Engineer: What are we binding, and with what?

Analyst: The target is the C-terminal helix-turn-helix domain of a PucR-family protein from Actinomycetes. Helix-turn-helix domains commonly bind DNA.

Target sequence: MALVRHREGGIAGLVAPAEADAHARELLGPLGGSAPLTETLRTWLSLHGSWDRTAAALSVHRNTVRQRITRCATLLDADLDDPDVRMELWFALGRTDPPG

The binder is an antibody Fv, with a heavy chain (HC) and a light chain (LC), each numbered sequentially from its first residue.

Starting binder sequence: VH: DVQLQESGPSLVKPSQTLSLTCSVTGDVGFPQSWSWIRKFPGNRLEYMGYVTYSGKTEYNPSLKSRISITRDTSKNQYYLDLNSVTTEDTATYYCANKYGSYWGQGTLVTVSA VL: DIVLTQSPATLSVTPGNSVSLSCRASQSVGLILHWYQQKSHESPRLLIKAADYRMSGIPSRFSGSGSGTDFTLSINSVETEDFGMYFCQQQDSFPYTFGGGTKLEIK

Predicted structure:
């Protein structure tokens, strides 16, 4: 029985899964596994940084979204208006399980 | 290890341009915004401004007409230009990432005739 | 600009005792308030960010609390290496600003 190695397609297939998972955990660690922060960040990124659409999707006030996103940026040491930063976070968020 | 090192002149004459370089070594991993901060005699700290990884800048309004922060990402270097200096610009100048996790050791710049 | 007022300006303490340092903002900064330590001839060292997040490598005797306009840095059982300057910084509203500092010195 030969050992079979599998690679995912796309960019995920170019990165070793264990290294990608470890990187995501290190990058997102400062959020402390906070479900509100992580869910808000993921939703906000998916909606292209829209405050109103994110607030609607999460059923919270837009000021709550702003406070959570500002706290995420600060904890992560990340300028969330930078498209390169958004790309790195989106990839990392795709490696993590739902809030723990 | 991530290390930041400021370099440039320690003495600048009034009305000249103060130019400093921040050299960053080591793996920062995550794209960073880089800032310049100065500490005046008497322990007052001032956040001068920053440049994002993509090249956008924010400058303290008190310095807006005199300050320029630029970058060369291929060299991992970040530059401060402060025009038309006076003796009131005498300070220790630091580079740091925007949120302050990494700092250079600082360089004292004296503005004197 | 948001003004940060730190008190006291100087705090004399015997090692082993606990202290609290205050930072008050002229308007709300939410939770976006950081604490730095700076010893003579050294760069600032980030201790606490976002009011209460202790940075990796910072001893657990340091803790931060507060929100809005009133913030506290607490040092339980001060050690001799803790003496130096402490600054708060807000990053809620640009330009980001620092407090004037509290000097922690041996009594």

Nothing here was measured at the bench: the structures and the binding effects are all computational predictions.

Engineer: Where does the starting antibody sit?

Analyst: HC faces an acidic stretch of the target, with D77, D79, D82, D84 and E88 close by. LC covers the neighboring helix, including T70, R71, T74 and L75, and reaches R66 and P30. In the model, LC D52 and D92 form salt bridges with target R71 and R66, while HC K98 pairs with target D79.

Engineer: Start with CDR-H3. What's the predicted binding verdict on HC Y99->M?

Analyst: Indifferent: no real change is expected, so the current lead stays. Y99 packs against target A73, T74, D77 and A78. M99 keeps D77 and A78 and adds D79, but loses A73 and T74. M is also large and mostly nonpolar, which may be why it substitutes tolerably.

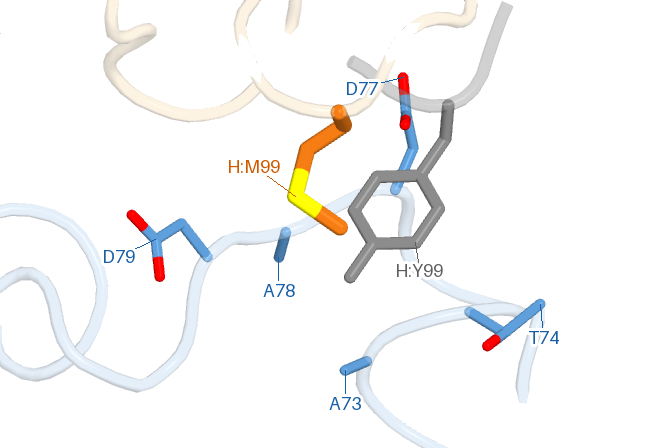
Close-up of HC Y99->M, with the old side chain in gray, the new one in orange and target residues A73, T74, D77, A78 and D79 in blue. These views use one predicted model apiece and draw its polar contacts as dashes; some don't hold up in repeat predictions, and the text doesn't count them.

Engineer: Next door, what's the effect of HC K98->E on predicted binding?

Analyst: Negative; the current lead stays. K98 forms a salt bridge with target D79, and E98 has no lasting contact with the target. The likely reason is charge: the mutation puts an acid where a base was facing an acid.

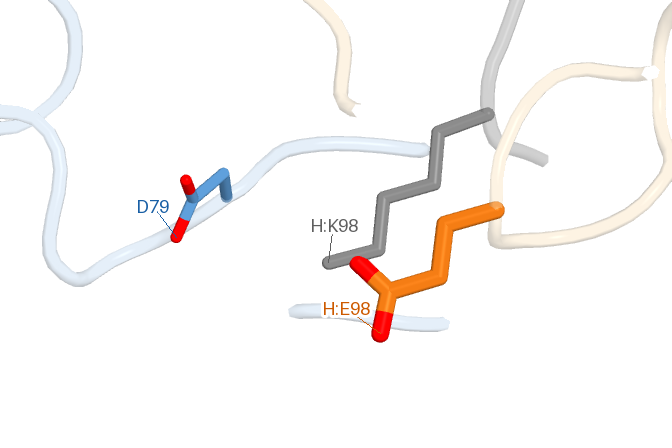
Close-up of HC K98->E, with target residue D79.

Engineer: Back to position 99. Does HC Y99->N reduce the binder's predicted affinity for the target?

Analyst: Yes, it reduces it by a large margin, and the lead is unchanged. The model no longer places the complex reliably, so there are no new contacts to read. N is small and polar, and probably can't replace the broad packing Y99 provides over A73, T74, D77 and A78.

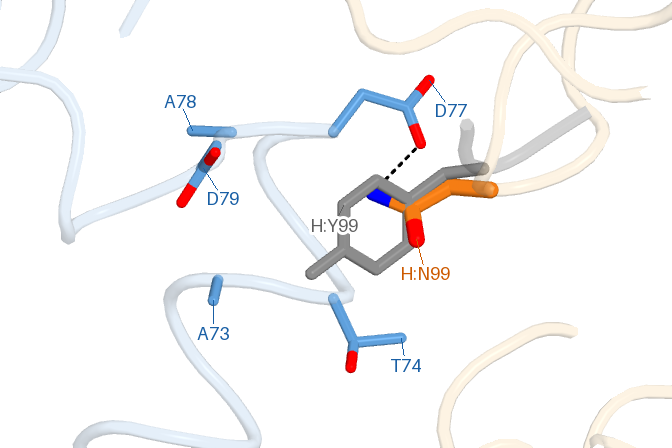
Close-up of HC Y99->N, with target residues A73, T74, D77, A78 and D79.

Engineer: Now LC K49, a framework residue. How would K49->E change the binder's predicted engagement with the target?

Analyst: It weakens engagement severely, so the lead stays. K49's side chain hydrogen-bonds to the backbone of target T74 and L75 and packs on both residues. With E49 the predicted pose becomes unreliable. Reversing the charge close to acidic D77 is a plausible cause.

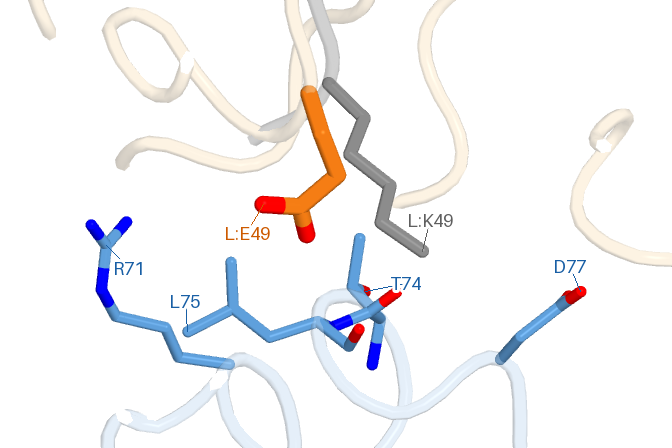
Close-up of LC K49->E, with the variant laid onto the earlier design's pose and target residues R71, T74, L75 and D77.

Engineer: The target is acidic near HC Y99, so what's the predicted verdict on HC Y99->K?

Analyst: Unfavorable: much weaker binding is expected, and the lead stays. Once again the model finds no dependable pose. K brings a positive charge but no aromatic ring, and the charge apparently doesn't make up for the lost packing.

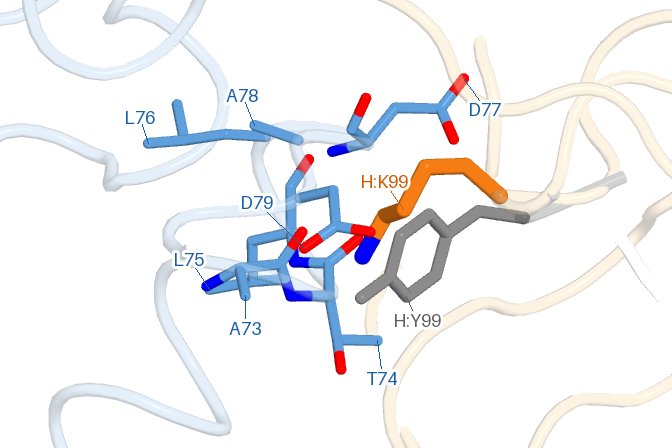
Close-up of HC Y99->K, with the variant laid onto the earlier design's pose and target residues A73, T74, L75, L76, D77, A78 and D79.

Engineer: Take three together: HC Y53->F in CDR-H2, LC I32->L in CDR-L1 and LC Y53->Q in CDR-L2. What's their combined effect on predicted binding?

Analyst: Negative, and the lead stays. HC F53 keeps its predecessor's contacts, a backbone hydrogen bond to target D82 and packing on D84. LC L32 still packs on T70. LC Q53 holds L75 but loses P30, perhaps because it is smaller and has no ring. Two LC contacts with R71 also disappear, from L31 and A50. The variant can't say which mutation is to blame.

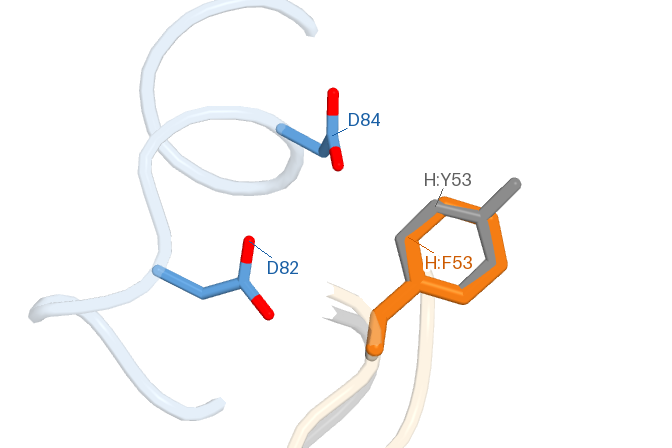
Close-up of HC Y53->F, with target residues D82 and D84.

Engineer: Another three, all in HC: P31->E in CDR-H1, with Y99->F and S101->T in CDR-H3. Do they reduce the predicted affinity?

Analyst: No, they leave it about as it is, and the lead is kept. P31 packs on target D84, V85 and E88, whereas E31 has only marginal contact with D82 and V85, as might be expected of an acid among acids. F99 retains all of Y99's packing and adds D79. T101 keeps the hydrogen bond to D77. Any gains and losses among the three can't be separated.

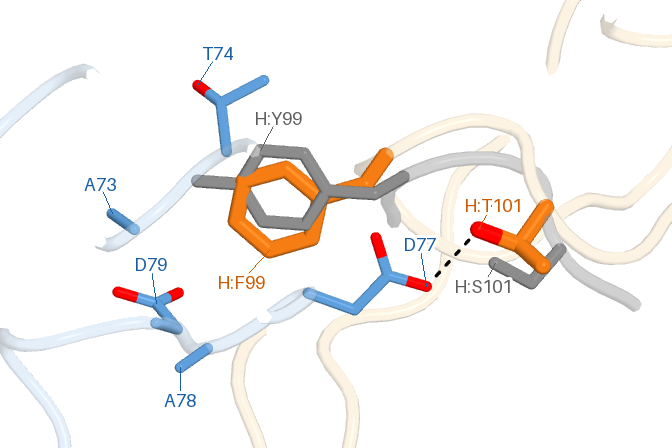
Close-up of HC Y99->F and S101->T, with target residues A73, T74, D77, A78 and D79.

Engineer: How would LC Y53->W alone change the predicted engagement?

Analyst: It weakens engagement, and the lead stays. Y53 packs on target P30 and L75; W53 keeps only L75. The lost P30 contact may matter, but this pose alone doesn't prove it.

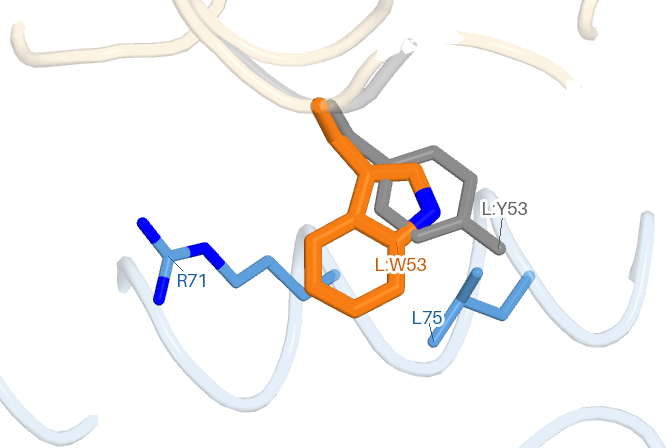
Close-up of LC Y53->W, with the old binder laid onto the new pose and target residues R71 and L75.

Engineer: In CDR-H1, what's the predicted verdict on HC S33->D?

Analyst: Favorable: stronger binding is predicted, and this variant becomes the current lead. The contacts don't explain it. S33 only grazes target D79; D33 packs against it, although the two carry like charges. Backbone hydrogen bonds from HC Y53 and S54 to D82 are lost, as is Y53's packing on D84. The one gain elsewhere is LC A50 packing on R71.

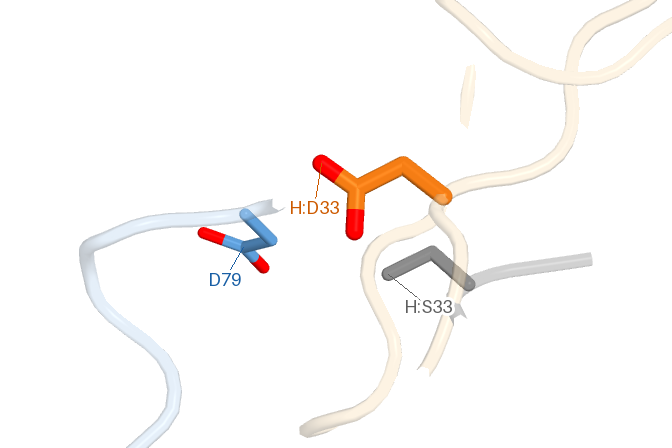
Close-up of HC S33->D, with target residue D79.

Engineer: On this new lead, what's the effect of LC Y53->W on predicted binding?

Analyst: Negative again, so the lead with D33 stays. This time W53 keeps both P30 and L75 and even adds G32. Losing P30 therefore can't be the whole story. W's extra bulk may be unwelcome, but the contacts don't show why.

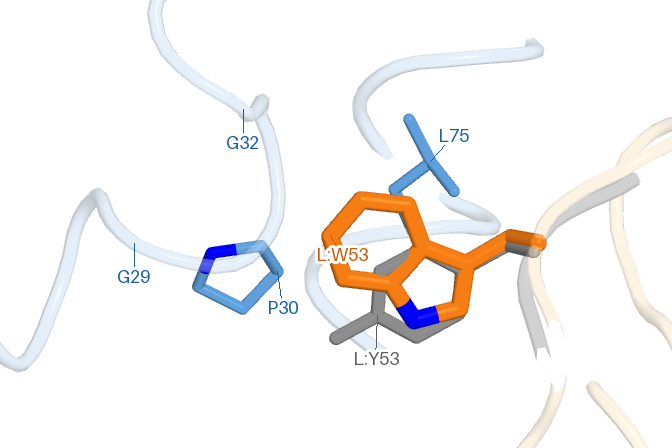
Close-up of LC Y53->W, with target residues G29, P30, G32 and L75.

Engineer: And HC Y99->K on this lead: does it reduce the predicted affinity?

Analyst: Yes, it reduces it greatly, and the lead stays. Y99 now packs on target A73, T74 and D77, and K99 again leaves no trustworthy pose. The same inference holds in this context: a charged, flexible chain is a poor stand-in for an aromatic one.

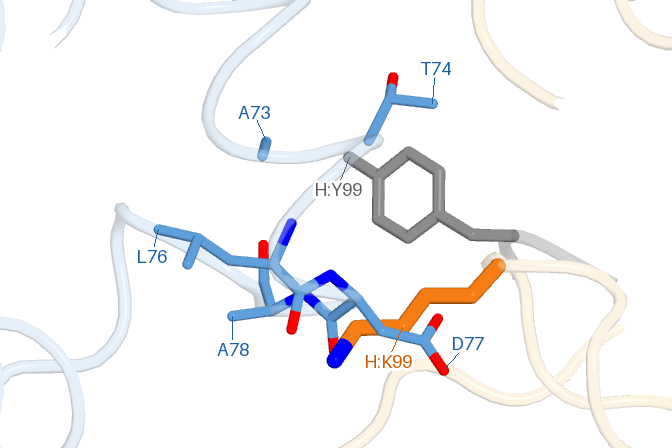
Close-up of HC Y99->K, with the variant laid onto the earlier design's pose and target residues A73, T74, L76, D77 and A78.

Engineer: If charge matters at LC K49, how would K49->R change the predicted engagement?

Analyst: It weakens engagement drastically, and the lead stays. R keeps the positive charge, yet the model loses its reliable pose. Charge alone is evidently not enough. R's larger, differently shaped end group may not fit where K49 meets the backbone of T74 and L75.

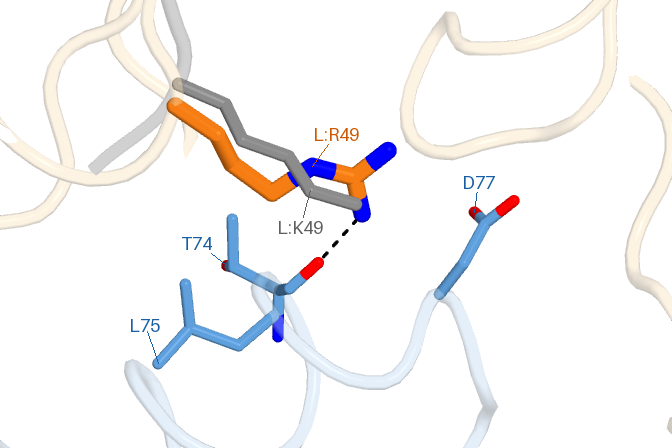
Close-up of LC K49->R, with target residues T74, L75 and D77.

Engineer: What's the predicted verdict on HC S101->T by itself?

Analyst: Indifferent: no real change is expected, and the lead stays. Both S101 and T101 hydrogen-bond to target D77. Each has a hydroxyl, which probably explains the tolerance.

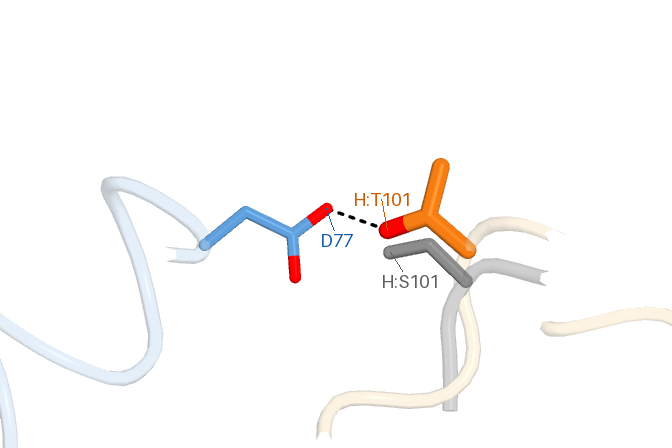
Close-up of HC S101->T, with target residue D77.

Engineer: In CDR-L1, what's the effect of LC L31->T on predicted binding?

Analyst: Positive, and T31 is carried forward in a new current lead. L31 packs on target R71 in the starting model; T31 hydrogen-bonds to it. A polar partner plausibly suits a charged arginine better than a greasy one. The packing of LC A50 on R71 is lost, without canceling the predicted gain.

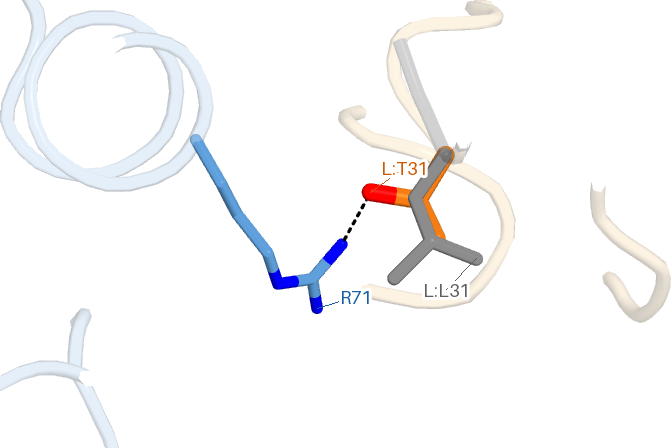
Close-up of LC L31->T, with target residue R71.

Engineer: Three at once: HC D33->F, LC I32->V and LC Y53->D. Do they reduce the predicted affinity?

Analyst: Yes, they reduce it heavily, and the lead stays. Before the change, HC D33 packs on target D79, LC I32 on T70 and R71, and LC Y53 on P30 and L75. Afterward no placement is reliable. Swapping Y53's ring for a small acid may hurt its nonpolar contacts, but the three effects can't be untangled.

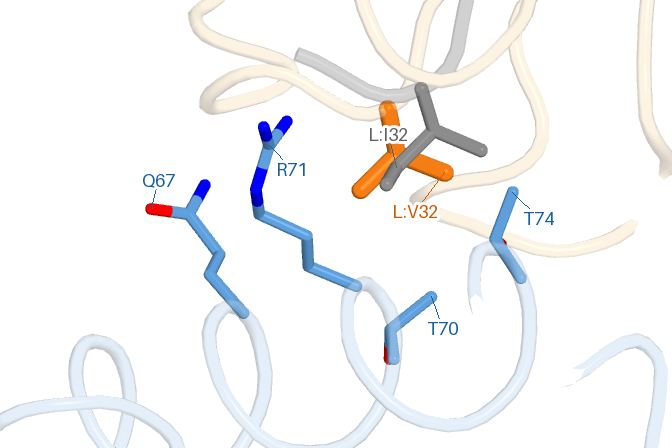
Close-up of LC I32->V, with target residues Q67, T70, R71 and T74.

Engineer: Another set: HC P31->I and Q32->K in CDR-H1, plus LC I32->Q in CDR-L1. How would these change the predicted engagement?

Analyst: They strengthen engagement, and all three enter the new current lead. HC I31 moves from packing on target V85 to D77. HC Q32 gives up a hydrogen bond to D77's backbone, while K32 forms salt bridges with D82 and D84, a natural match of opposite charges. LC Q32 still packs on T70 and adds a hydrogen bond to T74, but loses R71. HC Y53 also gains contacts with D79 and D81, while F30 loses A78 and L89. The credit belongs to the set, not to any one mutation.

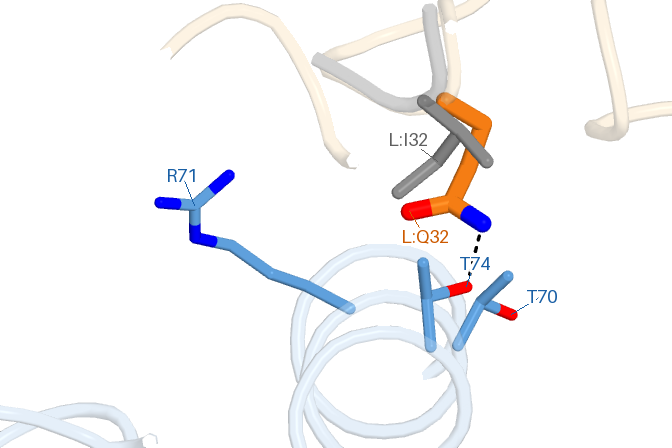
Close-up of LC I32->Q, with target residues T70, R71 and T74.

Engineer: In CDR-H3, what's the predicted verdict on HC N97->Y?

Analyst: Unfavorable: far weaker binding is expected, and the lead stays. N97 hydrogen-bonds to target D77; Y97 makes no lasting contact. LC K49 picks up a salt bridge with D77, but HC K32 loses its packing on D82 and Y99 its packing on T74. The much larger Y probably disturbs its surroundings.

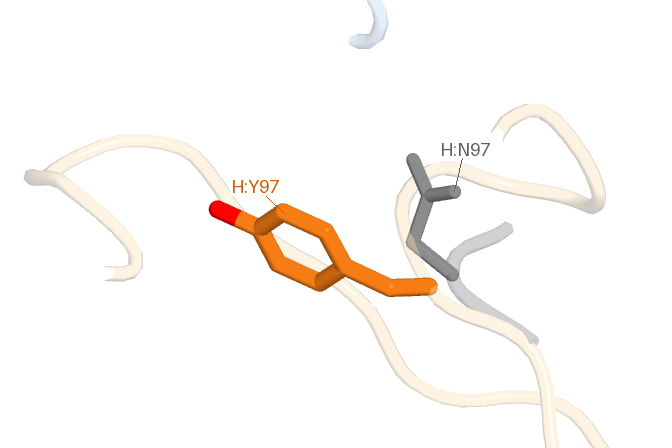
Close-up of HC N97->Y, with the old binder laid onto the new pose and no target residue close enough to be drawn.

Engineer: Which design comes out best overall?

Analyst: The lead carrying HC P31->I, Q32->K and S33->D with LC L31->T and I32->Q. It is predicted to bind far better than the start, and its modelled interface is confident.

Best design sequence: VH: DVQLQESGPSLVKPSQTLSLTCSVTGDVGFIKDWSWIRKFPGNRLEYMGYVTYSGKTEYNPSLKSRISITRDTSKNQYYLDLNSVTTEDTATYYCANKYGSYWGQGTLVTVSA VL: DIVLTQSPATLSVTPGNSVSLSCRASQSVGTQLHWYQQKSHESPRLLIKAADYRMSGIPSRFSGSGSGTDFTLSINSVETEDFGMYFCQQQDSFPYTFGGGTKLEIK

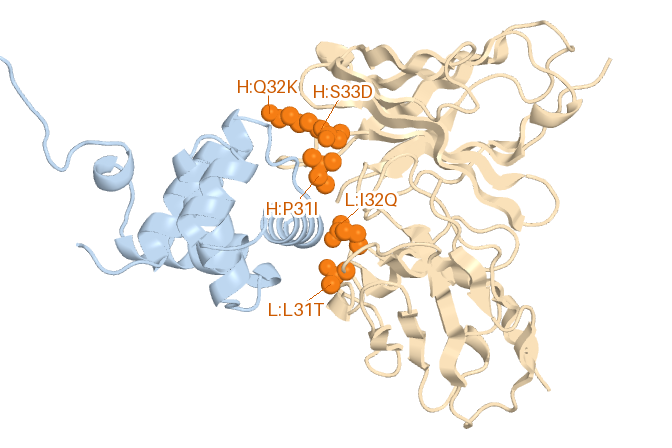
The whole final complex, with the target in pale blue, the binder in pale orange and the side chains that differ from the start as orange spheres.

Engineer: So what does this target want from a binder?

Analyst: The predictions favor a large, largely nonpolar side chain at HC 99: Y, M and probably F serve, while N and K fail. HC 97 favors N over bulky Y, and HC 101 accepts S or T, either one reaching D77.

Against the acidic stretch, positive charge helps in the right place. K98->E is predicted to hurt in the starting design, though K98 has no listed contact in the final one. K32 pairs with D82 and D84, but it arrived with two other mutations. D33 is the caution: it is predicted to help beside D79 despite like charges, for reasons the contacts don't reveal.

On LC, keep K49, since neither E nor R replaces it. Keep Y53 too: W is predicted to be worse in two contexts, and Q and D appear only in losing combinations. T31 suits R71, and Q32 looks promising, though it was never tested alone. D52 and D92, which pair with R71 and R66, were never varied, so keeping them is a sensible inference and not a tested lesson.